# Swapping side chains on a minibinder for a PAP2-type protein

The starting design is a 63-residue helical minibinder against a phosphatidic acid phosphatase type 2/haloperoxidase domain-containing protein from Actinomycetes. All structures and binding effects here are computed, not measured, and could be mistaken.

Target: MSSISKLNDAESHVLQAIQDVAFDAPGVVPTARGLSHFGEHALGWMALSALAAGIDKPRRRQWAGVGVAAFGAHAASVVIKRVVQRRRPDYSYVRVGVKTPSRLSFPSSHSTSTTAFLVAAARVTGNRSFWLGVPVMMASRMVLGVHYPSDTAVGALLGATTAQVVSRLERKTA

Starting binder: NIYLRIIKANAKLEIIIFKKVLSKLEDDDDDDDEIKEIIIKVLKILIEADEDEVKEIEEALKQ

Co-folded model of the target and the binder:
């Protein structure tokens, strides 16, 4: 048994433990599905960024940067997925709560683009409460059984890094 | 399923945009731009990913 296979098995038991507590809880799976649909291709985050740019006109350049960070994070995650080729959890004891258009698991594109949006938005608004959404998105992917914990953790790190890079580029070109 | 149709339409739009950007970059005379070469490689990967996604969605919609 390879080291990756042992890691996948161990992480799948974490998913099982999470699902034993949360999968059948009222509203949890429907909410997680809503987050999954909202975050696909970073579309919901880009739409929120565009809306914020329209409403908060003095900071519209910074809000455009938020949208760029969300999509750039999504694109980076797609590139990494196609290099790493990790398959999603496929265990009899792990339930799957949403259909996914890609079989590739690492890193989580939802975790990556959502974290990029939230970190960038926190920077624009000065409100660090946005960071609370990071573990919420991560947990939603795990409750749905579509990502290993490490997929979501690395995704969050990649998303935060992307937000930082885009913020620096936005300030340099202002 | 309306959600799958929306995602397919988005993927097709992304492919169109990425191919246009790719075409403009490949027509550019700047042969030694390392950043340009990276962007070209990334665009090709993103196009392939979106093409695979459209194929998967079309299979799902036939069920």
């Amino acid at each position: 048994m390879s080291s990756i296979s042992k890691l996948n098995d161990a992480e799948s038991h974490v998913l099982q433990a999470i699902q034993d507590v949360a999968f059948d809880a009222p509203g949890v799976v429907p909410t997680a599905r809503g987050l999954s649909h909202f975050g696909e291709h970073a579309l919901g985050w880009m739409a929120l960024s565009a809306l914020a740019a329209g409403i908060d006109k003095p900071r519209r350049r910074q809000w455009a940067g938020v949208g760029v960070a969300a999509f750039g994070a999504h694109a980076a995650s797609v590139v990494i997925k196609r290099v790493v080729q990790r398959r999603r959890p496929d265990y009899s004891y792990v339930r799957v709560g949403v259909k996914t258009p890609s079989r590739l698991s690492f890193p989580s594109s939802h975790s990556t683009s959502t974290t990029a949006f939230l970190v960038a938005a926190a920077r624009v608004t000065g409100n660090r409460s946005f960071w609370l959404g990071v573990p919420v998105m991560m947990a939603s992917r795990m409750v749905l059984g579509v990502h290993y914990p490490s997929d979501t953790a690395v995704g969050a790190l990649l998303g935060a890094t992307t937000a930082q890079v885009v913020s620096r580029l936005e300030r340099k070109t202002a | 399923n309306i959600y799958l149709r929306i995602i397919k339409a988005n993927a097709k739009l992304e492919i169109i945009i990425f191919k246009k950007v790719l075409s403009k970059l490949e027509d550019d005379d700047d042969d030694d731009d390392e950043i340009k070469e990276i962007i070209i490689k990334v665009l090709k990967i993103l196009i392939e990913a979106d093409e695979d996604e459209v194929k998967e969605i079309e299979e799902a919609l036939k069920q």

The binder's first helix lies along the target's His37, Glu40, His41, Leu43 and Phe71. Its second covers the target's Ala75, Val78 and Val79, forms salt bridges with Arg82, and reaches His41 and Pro101. Each trial makes swaps in the incumbent, the best binder so far.

## Trial 1

Q: Is the target predicted to be bound less tightly with histidine in place of Tyr3, methionine in place of Ile7 and serine in place of Asn10?

A: Yes, less tightly. The original residues meet the target's His37, Glu40, His41 and Leu43, but the variant has no reliable pose to show what goes wrong.

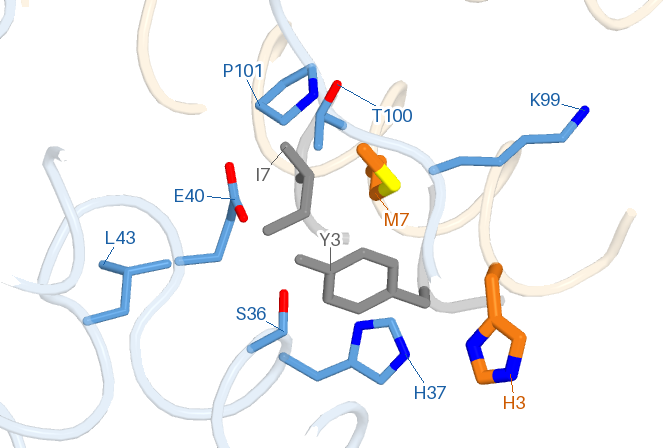
Histidine at 3 and methionine at 7 near target His37, Glu40 and Leu43, with old side chains gray, new ones orange and target residues blue. Each close-up shows one of several predicted models, with close polar atoms joined by dashes; the text goes by what most predictions agree on, which may be fewer bonds.

## Trial 2

Q: Do methionine in place of Ile7, tyrosine in place of Phe18 and leucine in place of Val42 improve predicted binding, or are they a liability?

A: They improve it, and all carry forward. Met7 adds target Leu43 to its Glu40 contact, and Tyr18 stays against target Phe71. The longer Leu42 packs against target Val79, which valine only grazes. Fuller hydrophobic contact may explain the shared gain.

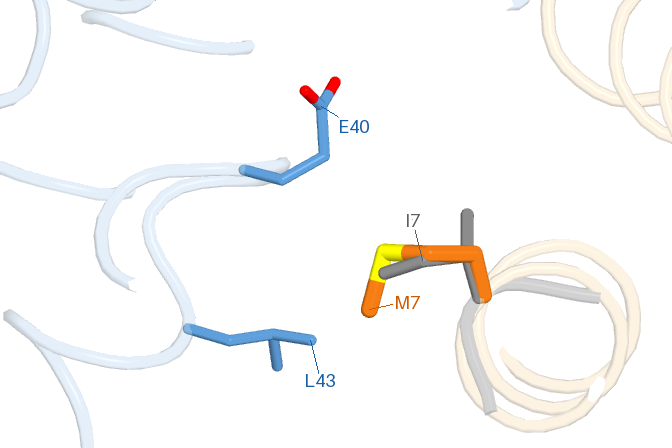
Methionine in place of Ile7, beside target Glu40 and Leu43.

## Trial 3

Q: With glycine in place of Asn10, isoleucine in place of Leu46 and arginine in place of Glu53, should binding be better or worse?

A: Far worse, by prediction, with no trustworthy pose. Asn10 and Glu53 both hydrogen-bond to target His41, while Leu46 covers target Ala75, Val78 and Val79. Any of these could be disrupted.

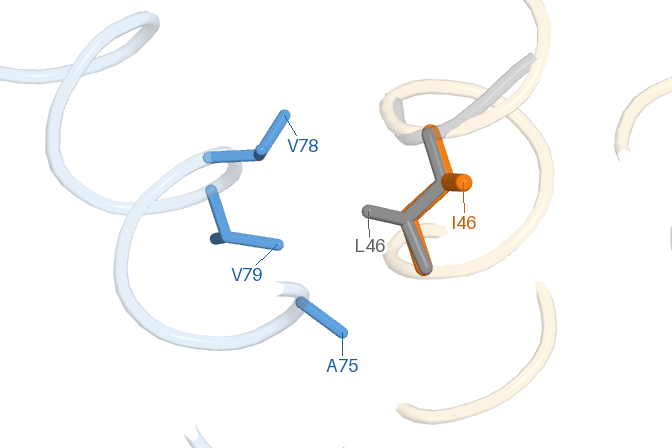
Isoleucine in place of Leu46, overlaid on the earlier pose by target Ala75, Val78 and Val79.

## Trial 4

Q: Would tyrosine in place of Glu14, asparagine in place of Asp50 and lysine in place of Glu59 improve our hit?

A: No, a large predicted setback, and the binder's placement becomes uncertain. Glu14 is the natural suspect: it hydrogen-bonds to target His41, whereas Asp50 only brushes that residue and Glu59 makes no lasting contact.

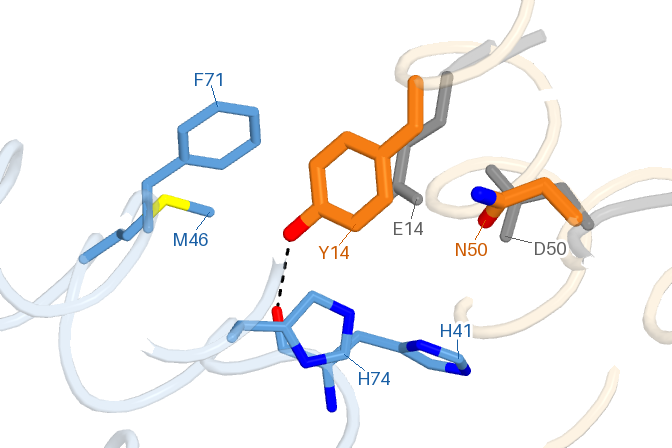
Tyrosine at 14 and asparagine at 50, with target His41, Phe71 and His74.

## Trial 5

Q: Is methionine in place of Ala60 predicted to strengthen or weaken binding?

A: To strengthen it, so Met60 joins the incumbent. Alanine makes no steady contact, but methionine reaches target Pro101, as binder Ile57 now does too. Covering that nonpolar ring probably helps, even though Met7 loses target Leu43.

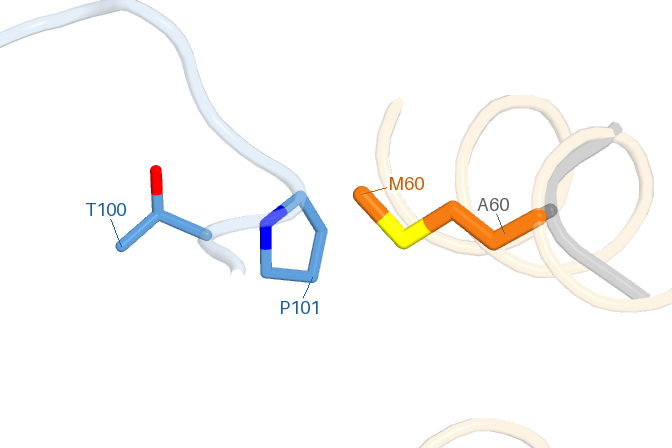
Methionine in place of Ala60, near target Thr100 and Pro101.

## Trial 6

Q: Do leucine in place of Asp50, serine in place of Glu53 and isoleucine in place of Gln63 favour or disfavour predicted binding?

A: They strongly disfavour it, leaving no dependable pose. Of the original residues, only Glu53 really engages the target, at His41 and Pro101. Serine may be too short to substitute.

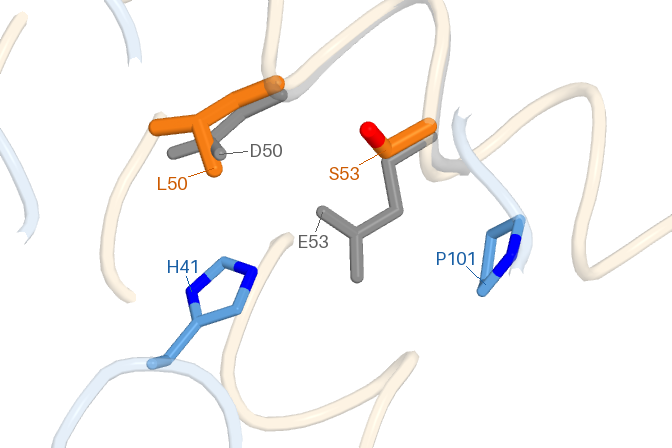
Serine at 53 and leucine at 50, overlaid on the earlier pose by target His41 and Pro101.

## Trial 7

Q: Is binding expected to loosen with valine in place of Tyr3, serine in place of Leu46 and tyrosine in place of Glu56?

A: Yes, greatly, and the model cannot place the binder convincingly. Tyr3 rests on target His37 and Glu56 on target Pro101. Small, polar serine seems ill-suited to Leu46's hydrophobic patch, though its effect isn't isolated.

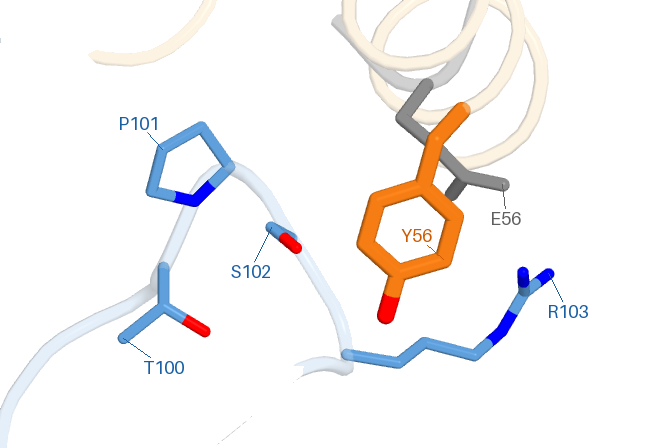
Tyrosine in place of Glu56, near target Pro101 and Arg103.

## Trial 8

Q: Do serine in place of Leu42, asparagine in place of Glu48 and lysine in place of Glu56 help predicted binding, or are they a liability?

A: They're a serious liability. Ser42 hardly reaches target Val79, and Asn48 reduces a salt bridge with target Arg82 to a hydrogen bond. Lys56 keeps target Pro101 but brings positive charge near target Arg103. Each could contribute.

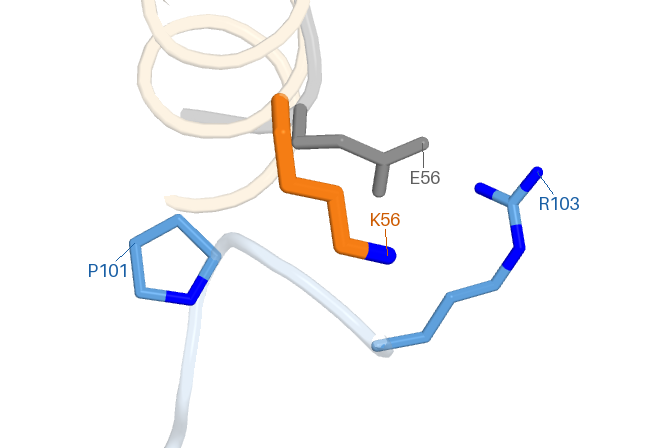
Lysine in place of Glu56, with target Pro101 and Arg103.

## Trial 9

Q: Would serine in place of Ala11 make modelled binding better or worse?

A: Neither; about the same, so alanine stays. It makes no steady contact, and serine's added hydroxyl brings only a glancing one with target His41.

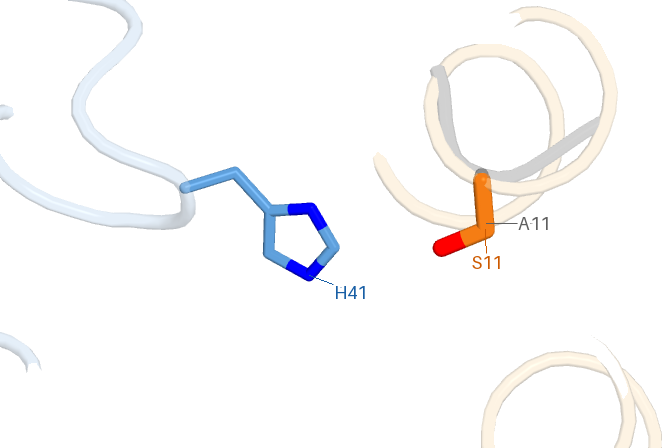
Serine in place of Ala11, near target His41.

## Trial 10

Q: Would histidine in place of Glu53 improve our hit?

A: No, a large predicted setback. Histidine keeps the hydrogen bond to target His41, still touches Pro101, and removes a like-charge pairing with target Glu40. Binder Glu14 loses its packing on His41, but the contacts hardly explain so large a drop. Perhaps this spot prefers a carboxylate.

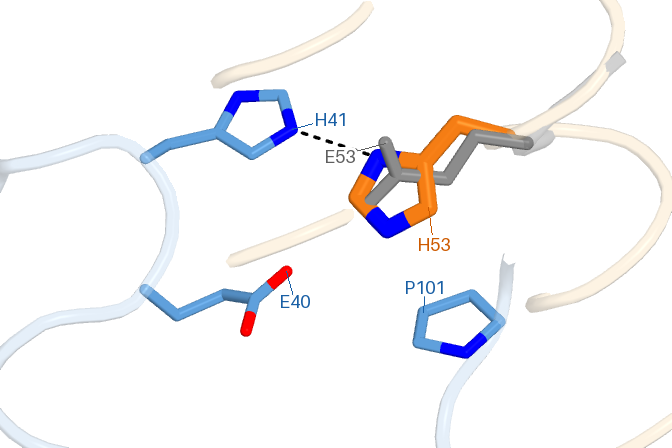
Histidine in place of Glu53, among target Glu40, His41 and Pro101.

## Trial 11

Q: Are tryptophan in place of Tyr3, valine in place of Tyr18 and methionine in place of Glu56 predicted to strengthen or weaken binding?

A: To weaken it sharply. Trp3 and Met56 keep their respective target partners, His37 and Pro101. Val18, however, scarcely meets target Phe71, and binder Leu46 slips off target Val79. Losing ring-to-ring packing is one plausible cause.

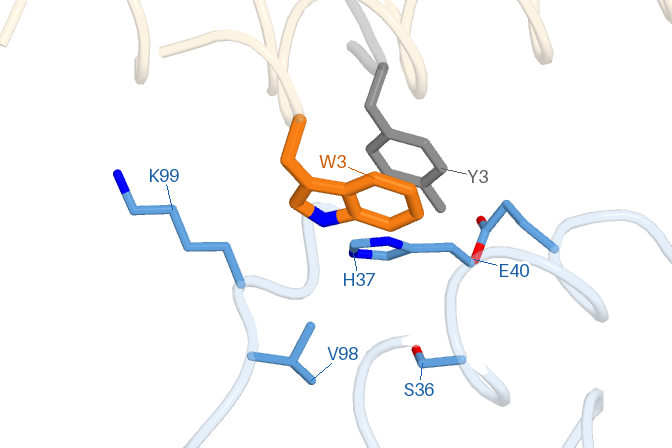
Tryptophan in place of Tyr3, near target His37, Glu40 and Lys99.

## Trial 12

Q: Does methionine in place of Glu14 favour or disfavour predicted binding?

A: It strongly disfavours it. Methionine packs against target His41 and Leu43 but gives up the His41 hydrogen bond and the Phe71 contact. Binder Leu42 and Ile45 also lose target Val79 and Arg82, respectively. Glutamate's polar tip may help hold the whole interface in register.

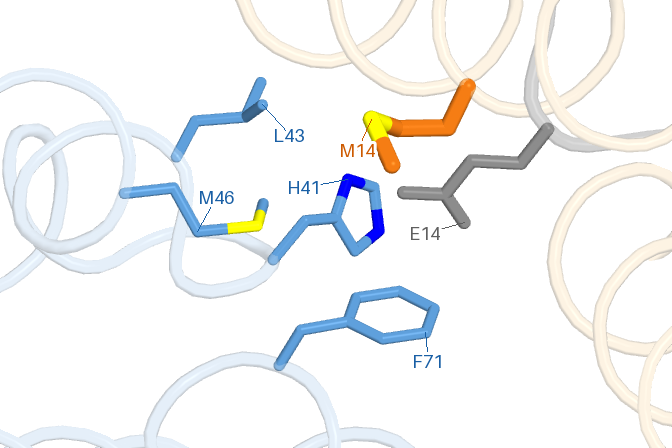
Methionine in place of Glu14, with target His41, Leu43 and Phe71.

## Trial 13

Q: Is the target predicted to be held less tightly with asparagine in place of Met7?

A: No, about equally tightly, and methionine stays. Both side chains lie against target Glu40, so this position apparently needn't be hydrophobic.

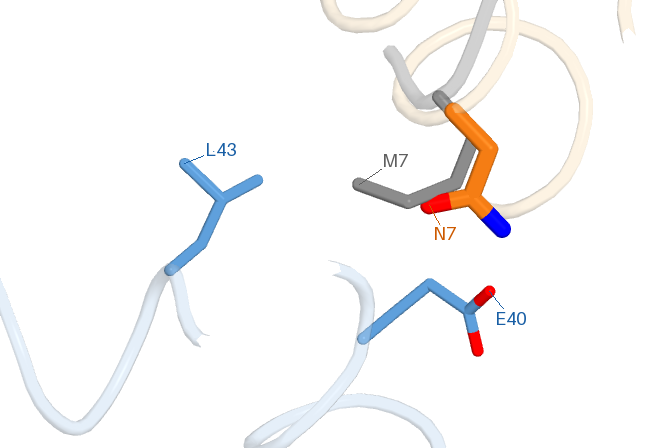
Asparagine in place of Met7, beside target Glu40 and Leu43.

## Trial 14

Q: Do tyrosine in place of Asn10, valine in place of Leu46 and aspartate in place of Glu48 improve predicted binding, or are they a liability?

A: They're a major liability, and no credible pose emerges. Tyrosine might crowd target His41, while the shorter valine and aspartate might fall short of the target's hydrophobic patch and Arg82.

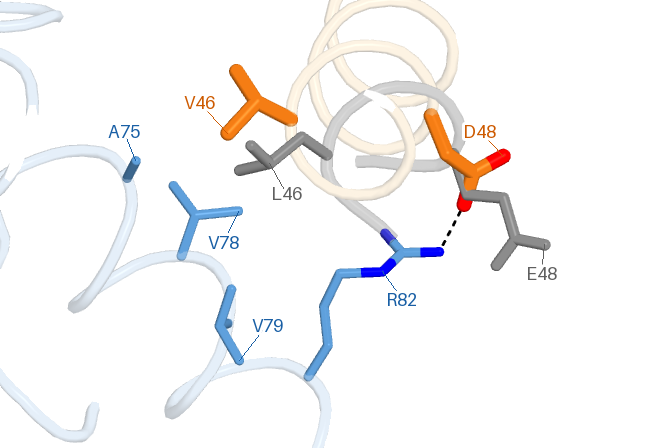
Valine at 46 and aspartate at 48, with target Ala75, Val78, Val79 and Arg82.

## Trial 15

Q: With histidine in place of Tyr3, serine in place of Asn10 and phenylalanine in place of Ile17, should modelled binding be better or worse?

A: Better, and all are kept. His3 stays on target His37, Ser10 both hydrogen-bonds to and packs against target His41, and Phe17 skims target Phe71. Binder Glu14 gains a hydrogen bond to target His74, Met60 reaches target Lys99, and Glu53 no longer sits close to target Glu40. His3 and Ser10 also appear in Trial 1's setback, so their value seems to depend on context.

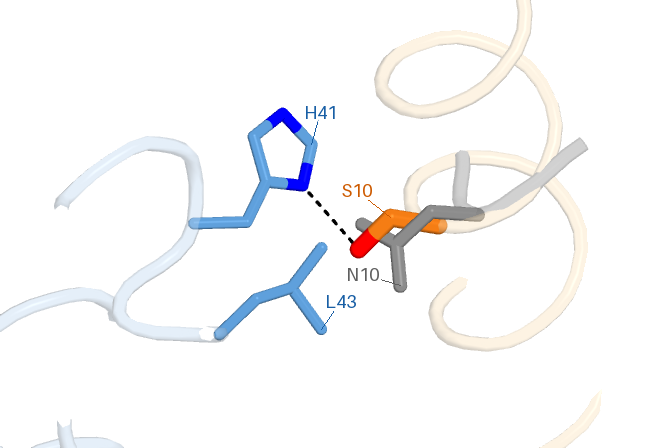
Serine in place of Asn10, beside target His41 and Leu43.

## Trial 16

Q: Would glycine in place of Ala49 improve our hit?

A: No, a predicted setback. Alanine's methyl group packs against target Arg82, which glycine almost misses. Glycine may also destabilise the helix.

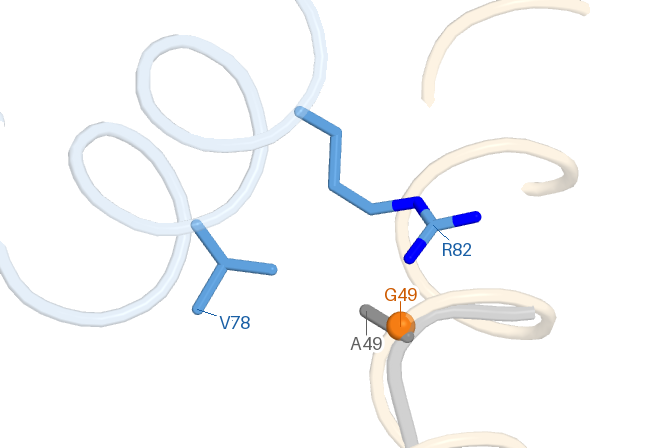
Glycine in place of Ala49, near target Val78 and Arg82.

## Trial 17

Q: Are serine in place of His3, tyrosine in place of Glu14 and histidine in place of Asp52 predicted to strengthen or weaken binding?

A: To weaken it. Ser3 nearly loses target His37, and His52 forfeits the salt bridge to target Arg82. Tyr14 packs against target His41, Phe71 and His74, but trades glutamate's hydrogen bonds for one to the His41 backbone. The blame can't be divided.

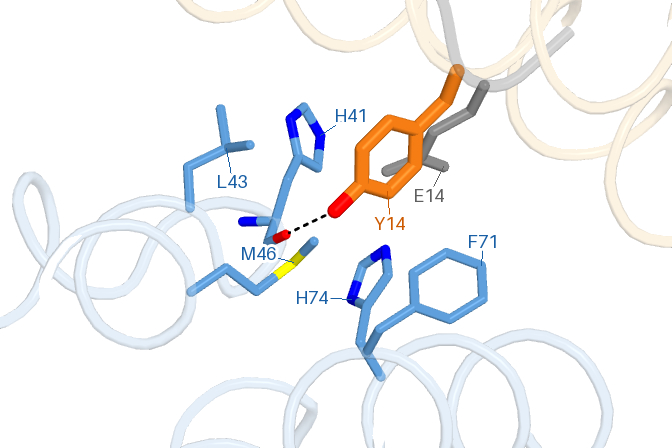
Tyrosine in place of Glu14, among target His41, Phe71 and His74.

## What this target wants

The best design comes from Trial 15. It combines His3, Met7, Ser10, Phe17, Tyr18, Leu42 and Met60, and is predicted to bind far better than the start, with a confidently modelled interface.

Best binder: NIHLRIMKASAKLEIIFYKKVLSKLEDDDDDDDEIKEIIIKLLKILIEADEDEVKEIEEMLKQ

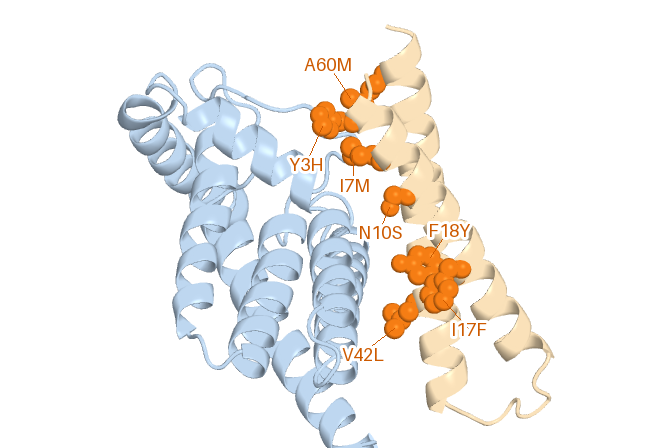
The whole complex, target pale blue and binder pale orange, with side chains that differ from the start as orange spheres.

The predictions favour glutamates at binder positions 14 and 53, hydrogen-bonded to target His41; every variant replacing either fares worse. They also favour Ala49 against target Arg82 and Met60 against target Pro101.

Evidence from combined swaps is less certain. It points to leucines at 42 and 46 on the target's Ala75, Val78 and Val79 patch, an aromatic ring at 18 against Phe71, and acids at 48 and 52 for Arg82. It also supports keeping Glu56, a ring at 3 and a small hydrogen-bonding residue at 10.

Positions 7 and 11 tolerate the polar swaps tried. Elsewhere, the predictions argue against shrinking the packing side chains or giving up the interface acids, even when a replacement appears to keep their contacts.